Interviewer: How does a nanobody grip a helical surface where greasy side chains lie among charged and polar ones? Our target is a DUF6877 family protein from Companilactobacillus sp. 419-1.2.

Target: MDDYFKPDTKSLMKKNPIEIFQEIYLKLPYWVATDIDNRMQDWIRMGGRANDRYMWAQIDYSKASLEMGGRKGEL

Starting nanobody: QVQLVESGGGLVQAGDSLRVSCAGSGFTVGNALMGWFRQAPGKEREFVASIRKDGSIEYADSVRGRFTISRDNAESMMYLQMNSLKPEDTAVYYCAAGRVFAGAEVTESNFPYWGQGTQVTVSS

Designer: It has to cover the greasy parts without stranding polar groups. All structures and binding effects here are computed and would need testing by experiment. Numbering is sequential along each chain, without an antibody scheme.

Interviewer: We begin with nanobody mutations Phe27→Val in CDR1 and Gly98→Phe in CDR3. Phe27 rests against target Leu26; Gly98 grazes target Tyr25 and Leu26.

Designer: The pair is predicted to be damaging, with no reliable binding mode. Valine may cover too little, or the new ring may crowd the loop.

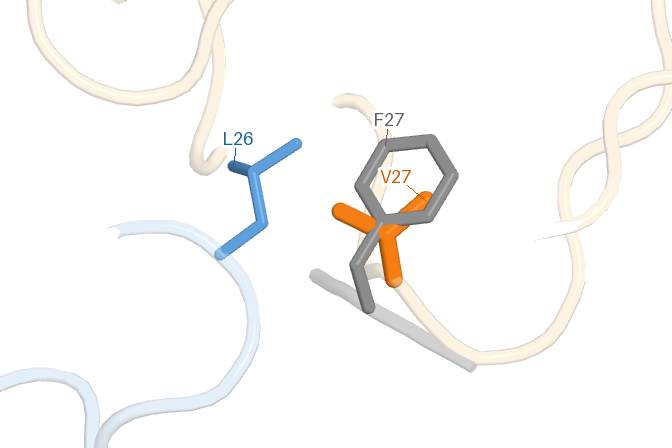
Phe27→Val beside target Leu26, overlaid on the earlier pose, with the old side chain gray, the new orange and the target blue. In every panel, a dashed line is a polar contact in that particular model; only those that persist from model to model count as bonds in the text.

Interviewer: What about Arg99→Tyr, Ala104→Phe and Asn110→Gln in CDR3? Arg99 lies against target Phe21, Gln22 and Tyr25, hydrogen-bonding to Gln22 and salt-bridging to Asp37. Ala104 makes no lasting contact; Asn110 brushes Gln22.

Designer: A large predicted gain makes this the incumbent. Tyr99 keeps those neighbors and hydrogen-bonds to Asp37, Phe104 reaches target Ile18, and Gln110 settles against Gln22. Better packing may outweigh losing the salt bridge and hydrogen bonds, including those from nanobody Ala102 and Tyr113, but no single mutation can take credit.

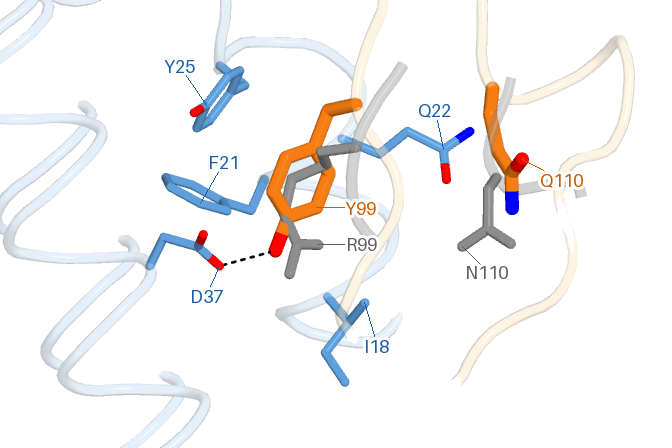
Arg99→Tyr and Asn110→Gln with target Phe21, Gln22, Tyr25 and Asp37.

Interviewer: And Asn31→Arg with Ala32→Ser in CDR1? Asn31 hydrogen-bonds to target Tyr25 and Thr34; Ala32 skims Tyr25 and Leu26.

Designer: They are predicted to weaken binding greatly. Arg31 meets target Tyr30 and keeps the backbone bond to Tyr25, while Ser32 only brushes Leu26. Losing asparagine's side-chain hydrogen bonds may be the cost.

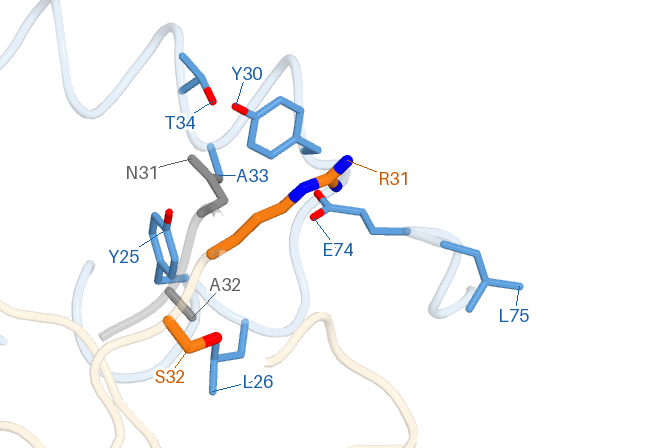
Asn31→Arg and Ala32→Ser with target Tyr25, Leu26, Tyr30 and Thr34.

Interviewer: Ala97, at the base of CDR3, just grazes target Leu26. What does Ala97→Leu do?

Designer: It brings a large predicted loss. Leu97 presses against Leu26, but nanobody Val2 and Phe27 lose their hold there. The larger side chain seems to displace useful neighbors.

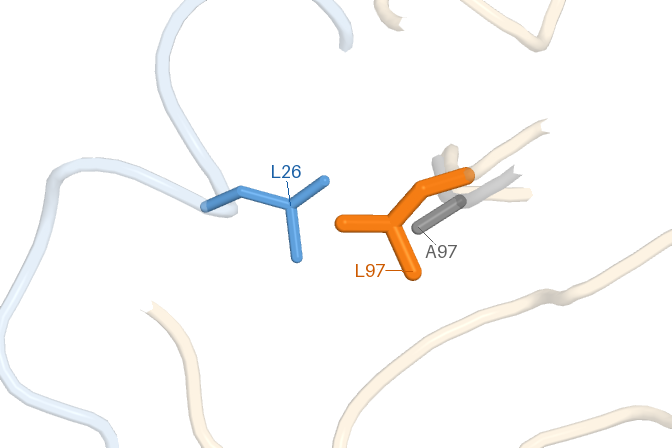
Ala97→Leu beside target Leu26.

Interviewer: Consider Gly98→Ser, Phe101→Ser and Tyr113→Leu. Gly98 skirts target Tyr25 and Leu26, Phe101 covers Ile18, Met40, Gln41 and Ile44, and Tyr113 contacts Leu26 and Lys27.

Designer: This is predicted to be severely damaging, and the complex becomes uncertain. Serine probably covers Phe101's largely greasy patch poorly, though any of the mutations could contribute.

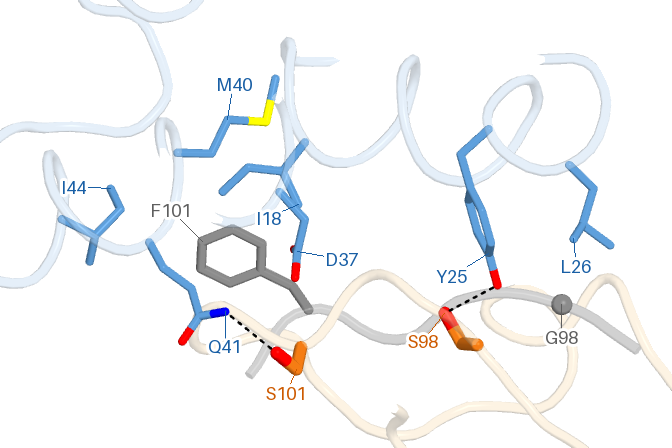
Phe101→Ser and Gly98→Ser with target Ile18, Tyr25, Leu26, Met40 and Ile44.

Interviewer: Suppose Gly98→Tyr and Phe101→Tyr come with Thr28→Val, where the threonine lightly touches target Tyr30?

Designer: The predicted loss is large, with no dependable placement. Every variant replacing Gly98 loses its pose, suggesting little room there, although none changes it alone.

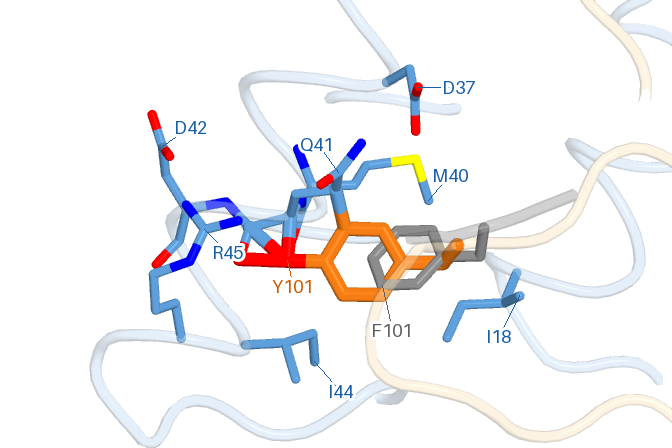
Phe101→Tyr with target Ile18, Met40, Gln41 and Ile44.

Interviewer: How about Phe101→Tyr with Phe104→Ile? Both original rings contact target Ile18.

Designer: They are predicted to weaken binding sharply. Tyr101 retains Gln41 and Ile44 but leaves Ile18 and Met40, and Ile104 makes no lasting contact. The hydroxyl may suit that patch poorly, or isoleucine may lack reach.

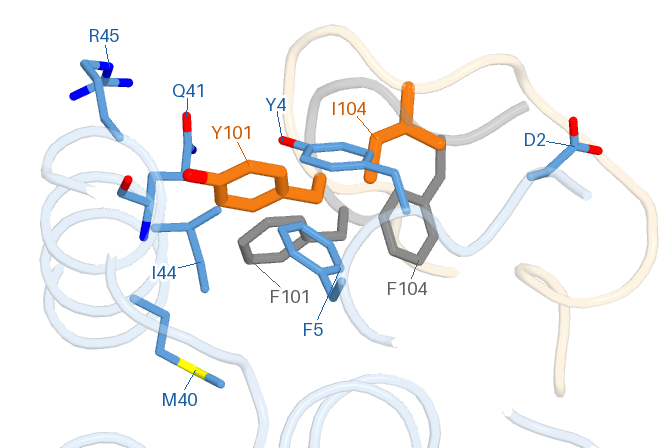
Phe101→Tyr and Phe104→Ile with target Met40, Gln41 and Ile44.

Interviewer: Next come Gly26→Tyr, Ala97→Leu and Phe101→Leu. Gly26 and Ala97 skim target Leu26; Phe101 covers the Ile18 patch.

Designer: The combination is predicted to be damaging. Tyr26 finds no stable partner, while Leu101 keeps Ile18, Met40 and Gln41. Nanobody Val2 and Phe27 again leave Leu26, which points toward Leu97, and Ser109 loses its backbone bond to target Gln22.

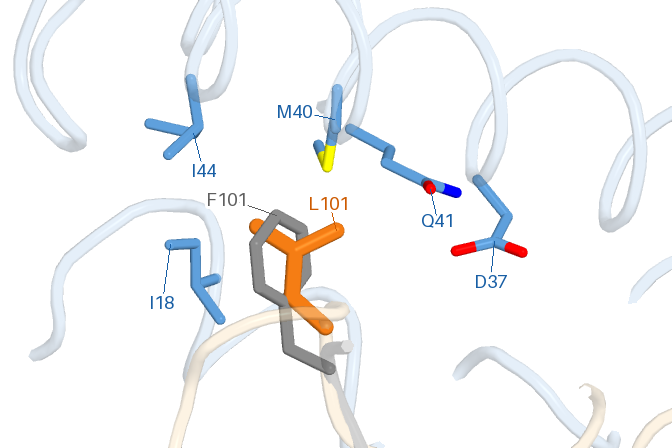
Phe101→Leu with target Ile18, Met40, Gln41 and Ile44.

Interviewer: What of Thr28→Arg with Tyr113→His? Thr28 brushes target Tyr30; Tyr113 lies against Leu26 and Lys27.

Designer: They are predicted to be advantageous and enter the incumbent. Arg28 rests on Tyr30, His113 keeps Leu26 but leaves Lys27, and nanobody Ala32 closes onto Leu26. Arginine's length may suit the aromatic ring, though the effects are inseparable.

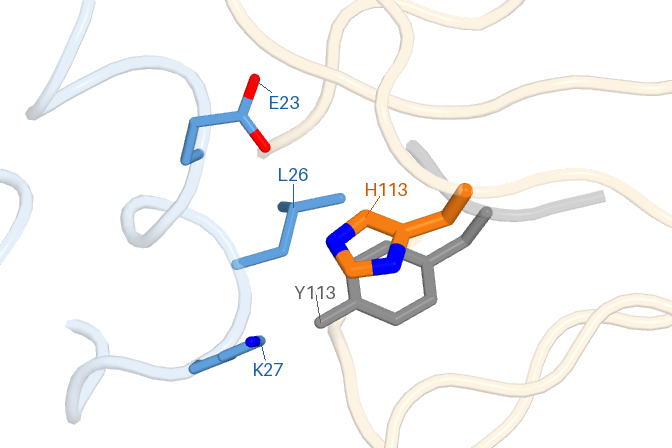
Tyr113→His with target Glu23, Leu26 and Lys27.

Interviewer: Ser109 hydrogen-bonds to target Gln22 through its backbone. What happens with Ser109→Asn?

Designer: It is predicted to be tolerated, with essentially no change, so serine stays. The bond survives, presumably because it needs no particular side chain.

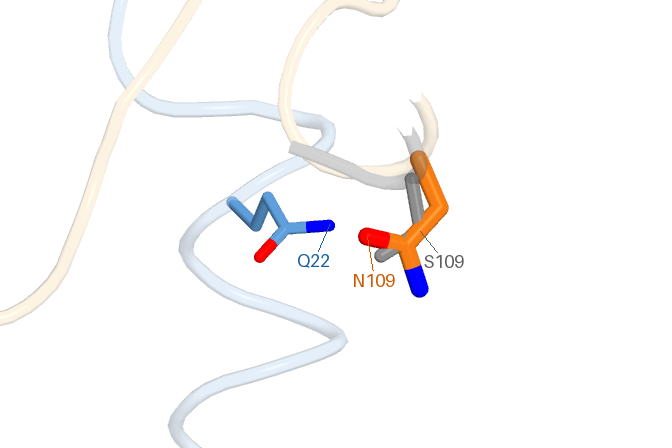
Ser109→Asn beside target Gln22.

Interviewer: And Phe101→Leu alone, where the ring contacts target Ile18, Met40, Gln41 and Ile44?

Designer: It is predicted to strengthen binding, and we carry it forward. Leucine keeps those partners, while nanobody Lys53 gains a salt bridge to target Asp37 and Ala102 meets Gln41. A smaller hydrophobe may let the loops settle closer. The earlier loss with Leu101 probably came from its companions.

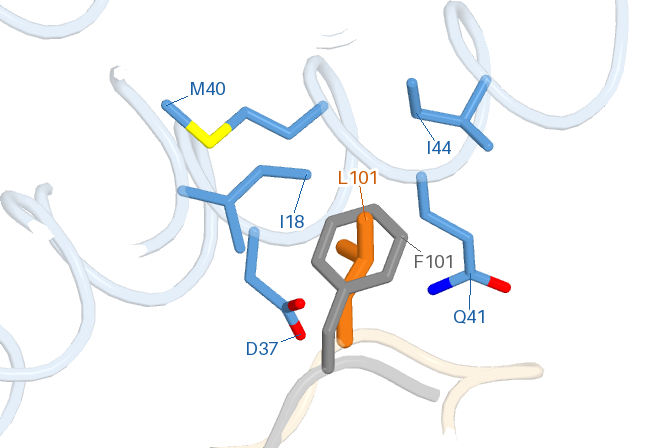
Phe101→Leu with target Ile18, Asp37, Met40, Gln41 and Ile44.

Interviewer: Take Asn31→Met and Tyr99→Leu. Asn31 hydrogen-bonds to target Tyr25 and touches Tyr30; Tyr99 contacts Phe21, Gln22 and Tyr25 and hydrogen-bonds to Asp37.

Designer: That is a heavy predicted loss, without a trustworthy complex. Neither replacement side chain can reproduce those hydrogen bonds, which may explain it.

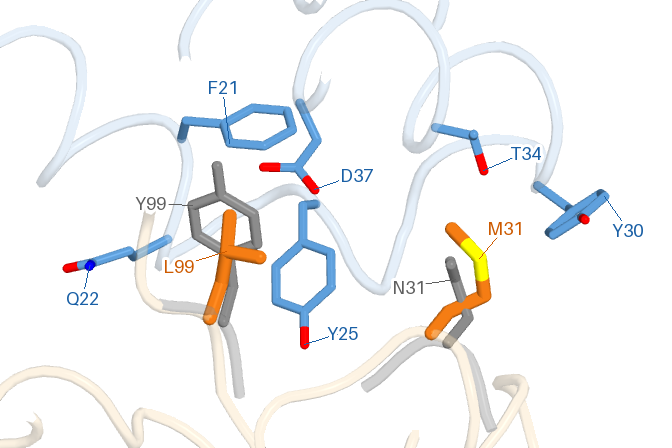
Tyr99→Leu and Asn31→Met with target Phe21, Tyr25, Tyr30 and Asp37.

Interviewer: What if those positions take Asn31→Arg and Tyr99→Arg, alongside Gln110→Asn? Gln110 lies against target Gln22.

Designer: This is predicted to be very damaging, and the pose is unresolved. Arg99 and Asn110 are compatible with the starting pose, so suspicion falls on Arg31, though undoing earlier mutations may also cost.

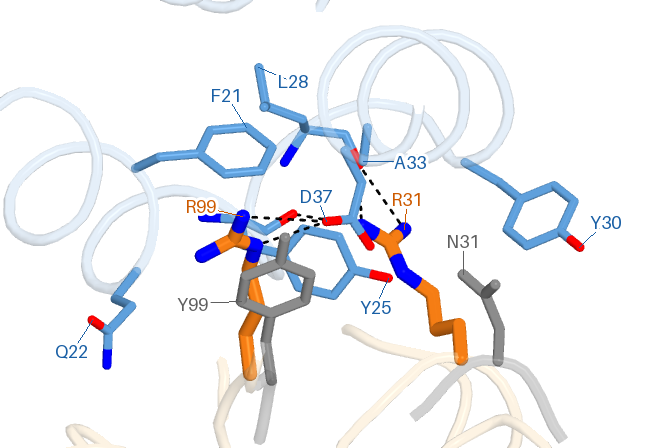
Tyr99→Arg and Asn31→Arg with target Phe21, Tyr25, Tyr30 and Asp37.

Interviewer: How do Leu101→Asn and Phe104→Met fare? Leu101 covers the Ile18 patch; Phe104 now only grazes target Ile18 and Ile44.

Designer: They are predicted to weaken binding severely, leaving no convincing arrangement. Asparagine is about leucine's size but polar, so greasiness probably matters here, although Met104 may share the blame.

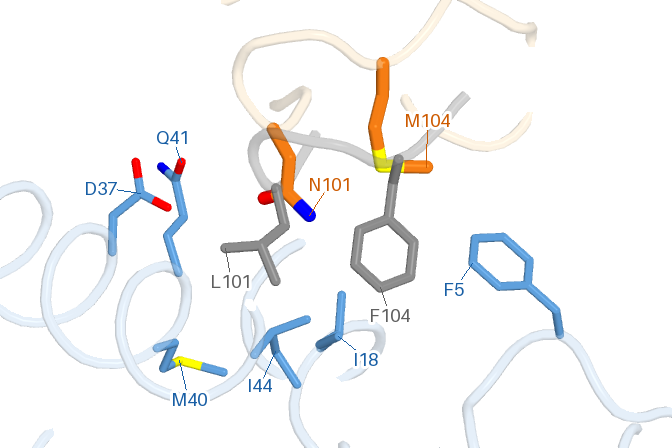
Leu101→Asn and Phe104→Met with target Ile18, Met40, Gln41 and Ile44.

Interviewer: And Arg28→Asn with Tyr99→Pro? Arg28 contacts target Tyr30; Tyr99 spans Phe21, Gln22, Tyr25 and Asp37.

Designer: The predicted loss is large, with no credible docking. Proline lacks tyrosine's aromatic ring and hydroxyl and may distort CDR3, while asparagine shortens the reach toward Tyr30.

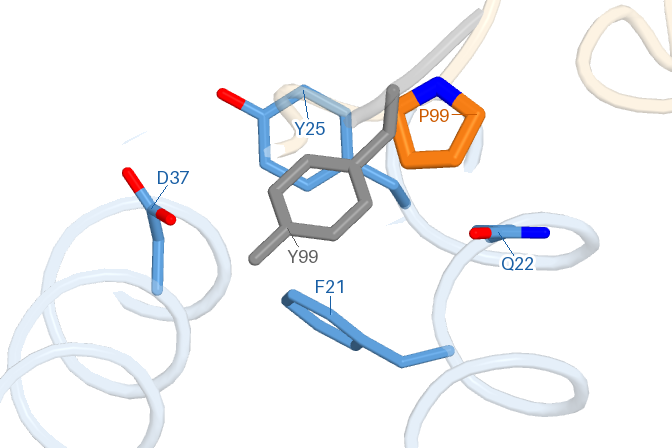
Tyr99→Pro overlaid on the earlier pose, with target Phe21, Gln22, Tyr25 and Asp37.

Interviewer: Consider Arg28→Thr, Gln110→Glu and His113→Tyr. The current residues contact target Tyr30, Gln22 and Leu26, respectively.

Designer: The set is predicted to be damaging. Yet Thr28 still meets Tyr30, Glu110 hydrogen-bonds to Gln22, and Tyr113 regains Lys27. These contacts don't explain the loss, though it fits with reversing an earlier favorable pair.

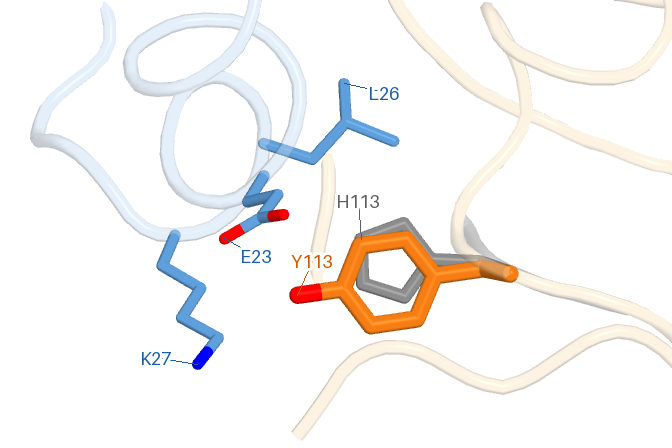
His113→Tyr with target Glu23, Leu26 and Lys27.

Interviewer: Ser56 in CDR2 has no lasting target contact. What does Ser56→Arg do?

Designer: It is predicted to be neutral, so the incumbent stands. Arginine also finds no partner, probably because this position lies outside the interface.

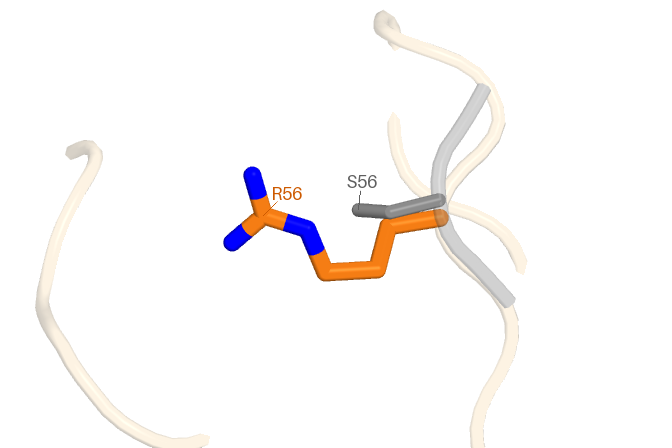
Ser56→Arg, with no target residue near enough to draw.

Interviewer: Which design comes out best overall?

Designer: The one carrying Thr28→Arg, Arg99→Tyr, Phe101→Leu, Ala104→Phe, Asn110→Gln and Tyr113→His. It shows a large predicted gain over the start, with a confidently modelled interface.

Final nanobody: QVQLVESGGGLVQAGDSLRVSCAGSGFRVGNALMGWFRQAPGKEREFVASIRKDGSIEYADSVRGRFTISRDNAESMMYLQMNSLKPEDTAVYYCAAGYVLAGFEVTESQFPHWGQGTQVTVSS

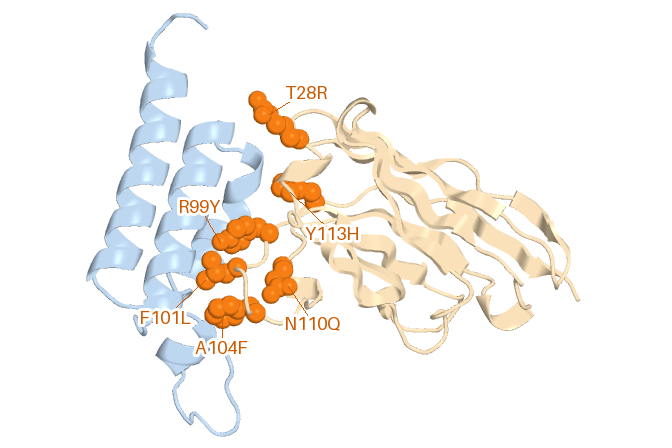
The final complex, with the target pale blue, the nanobody pale orange and mutated side chains as orange spheres.

Interviewer: What does this target want from a binder?

Designer: The predictions favor a compact hydrophobe at nanobody position 101, leucine over phenylalanine, against target Ile18, Met40, Gln41 and Ile44. They favor tyrosine at 99, combining aromatic packing with a hydrogen bond to target Asp37, which also pairs with nanobody Lys53. Asn31 supplies hydrogen bonds to target Tyr25, while nanobody Val2, Phe27, Ala32 and His113 surround target Leu26. Arg28 on target Tyr30, Gln110 on Gln22 and Phe104 near Ile18 belong to favorable combinations, though support for these, Tyr99 and His113 comes only from grouped mutations.

The predictions argue against bulk at nanobody position 97 and, less directly, against replacing Gly98 or Asn31 or putting polar groups at 101.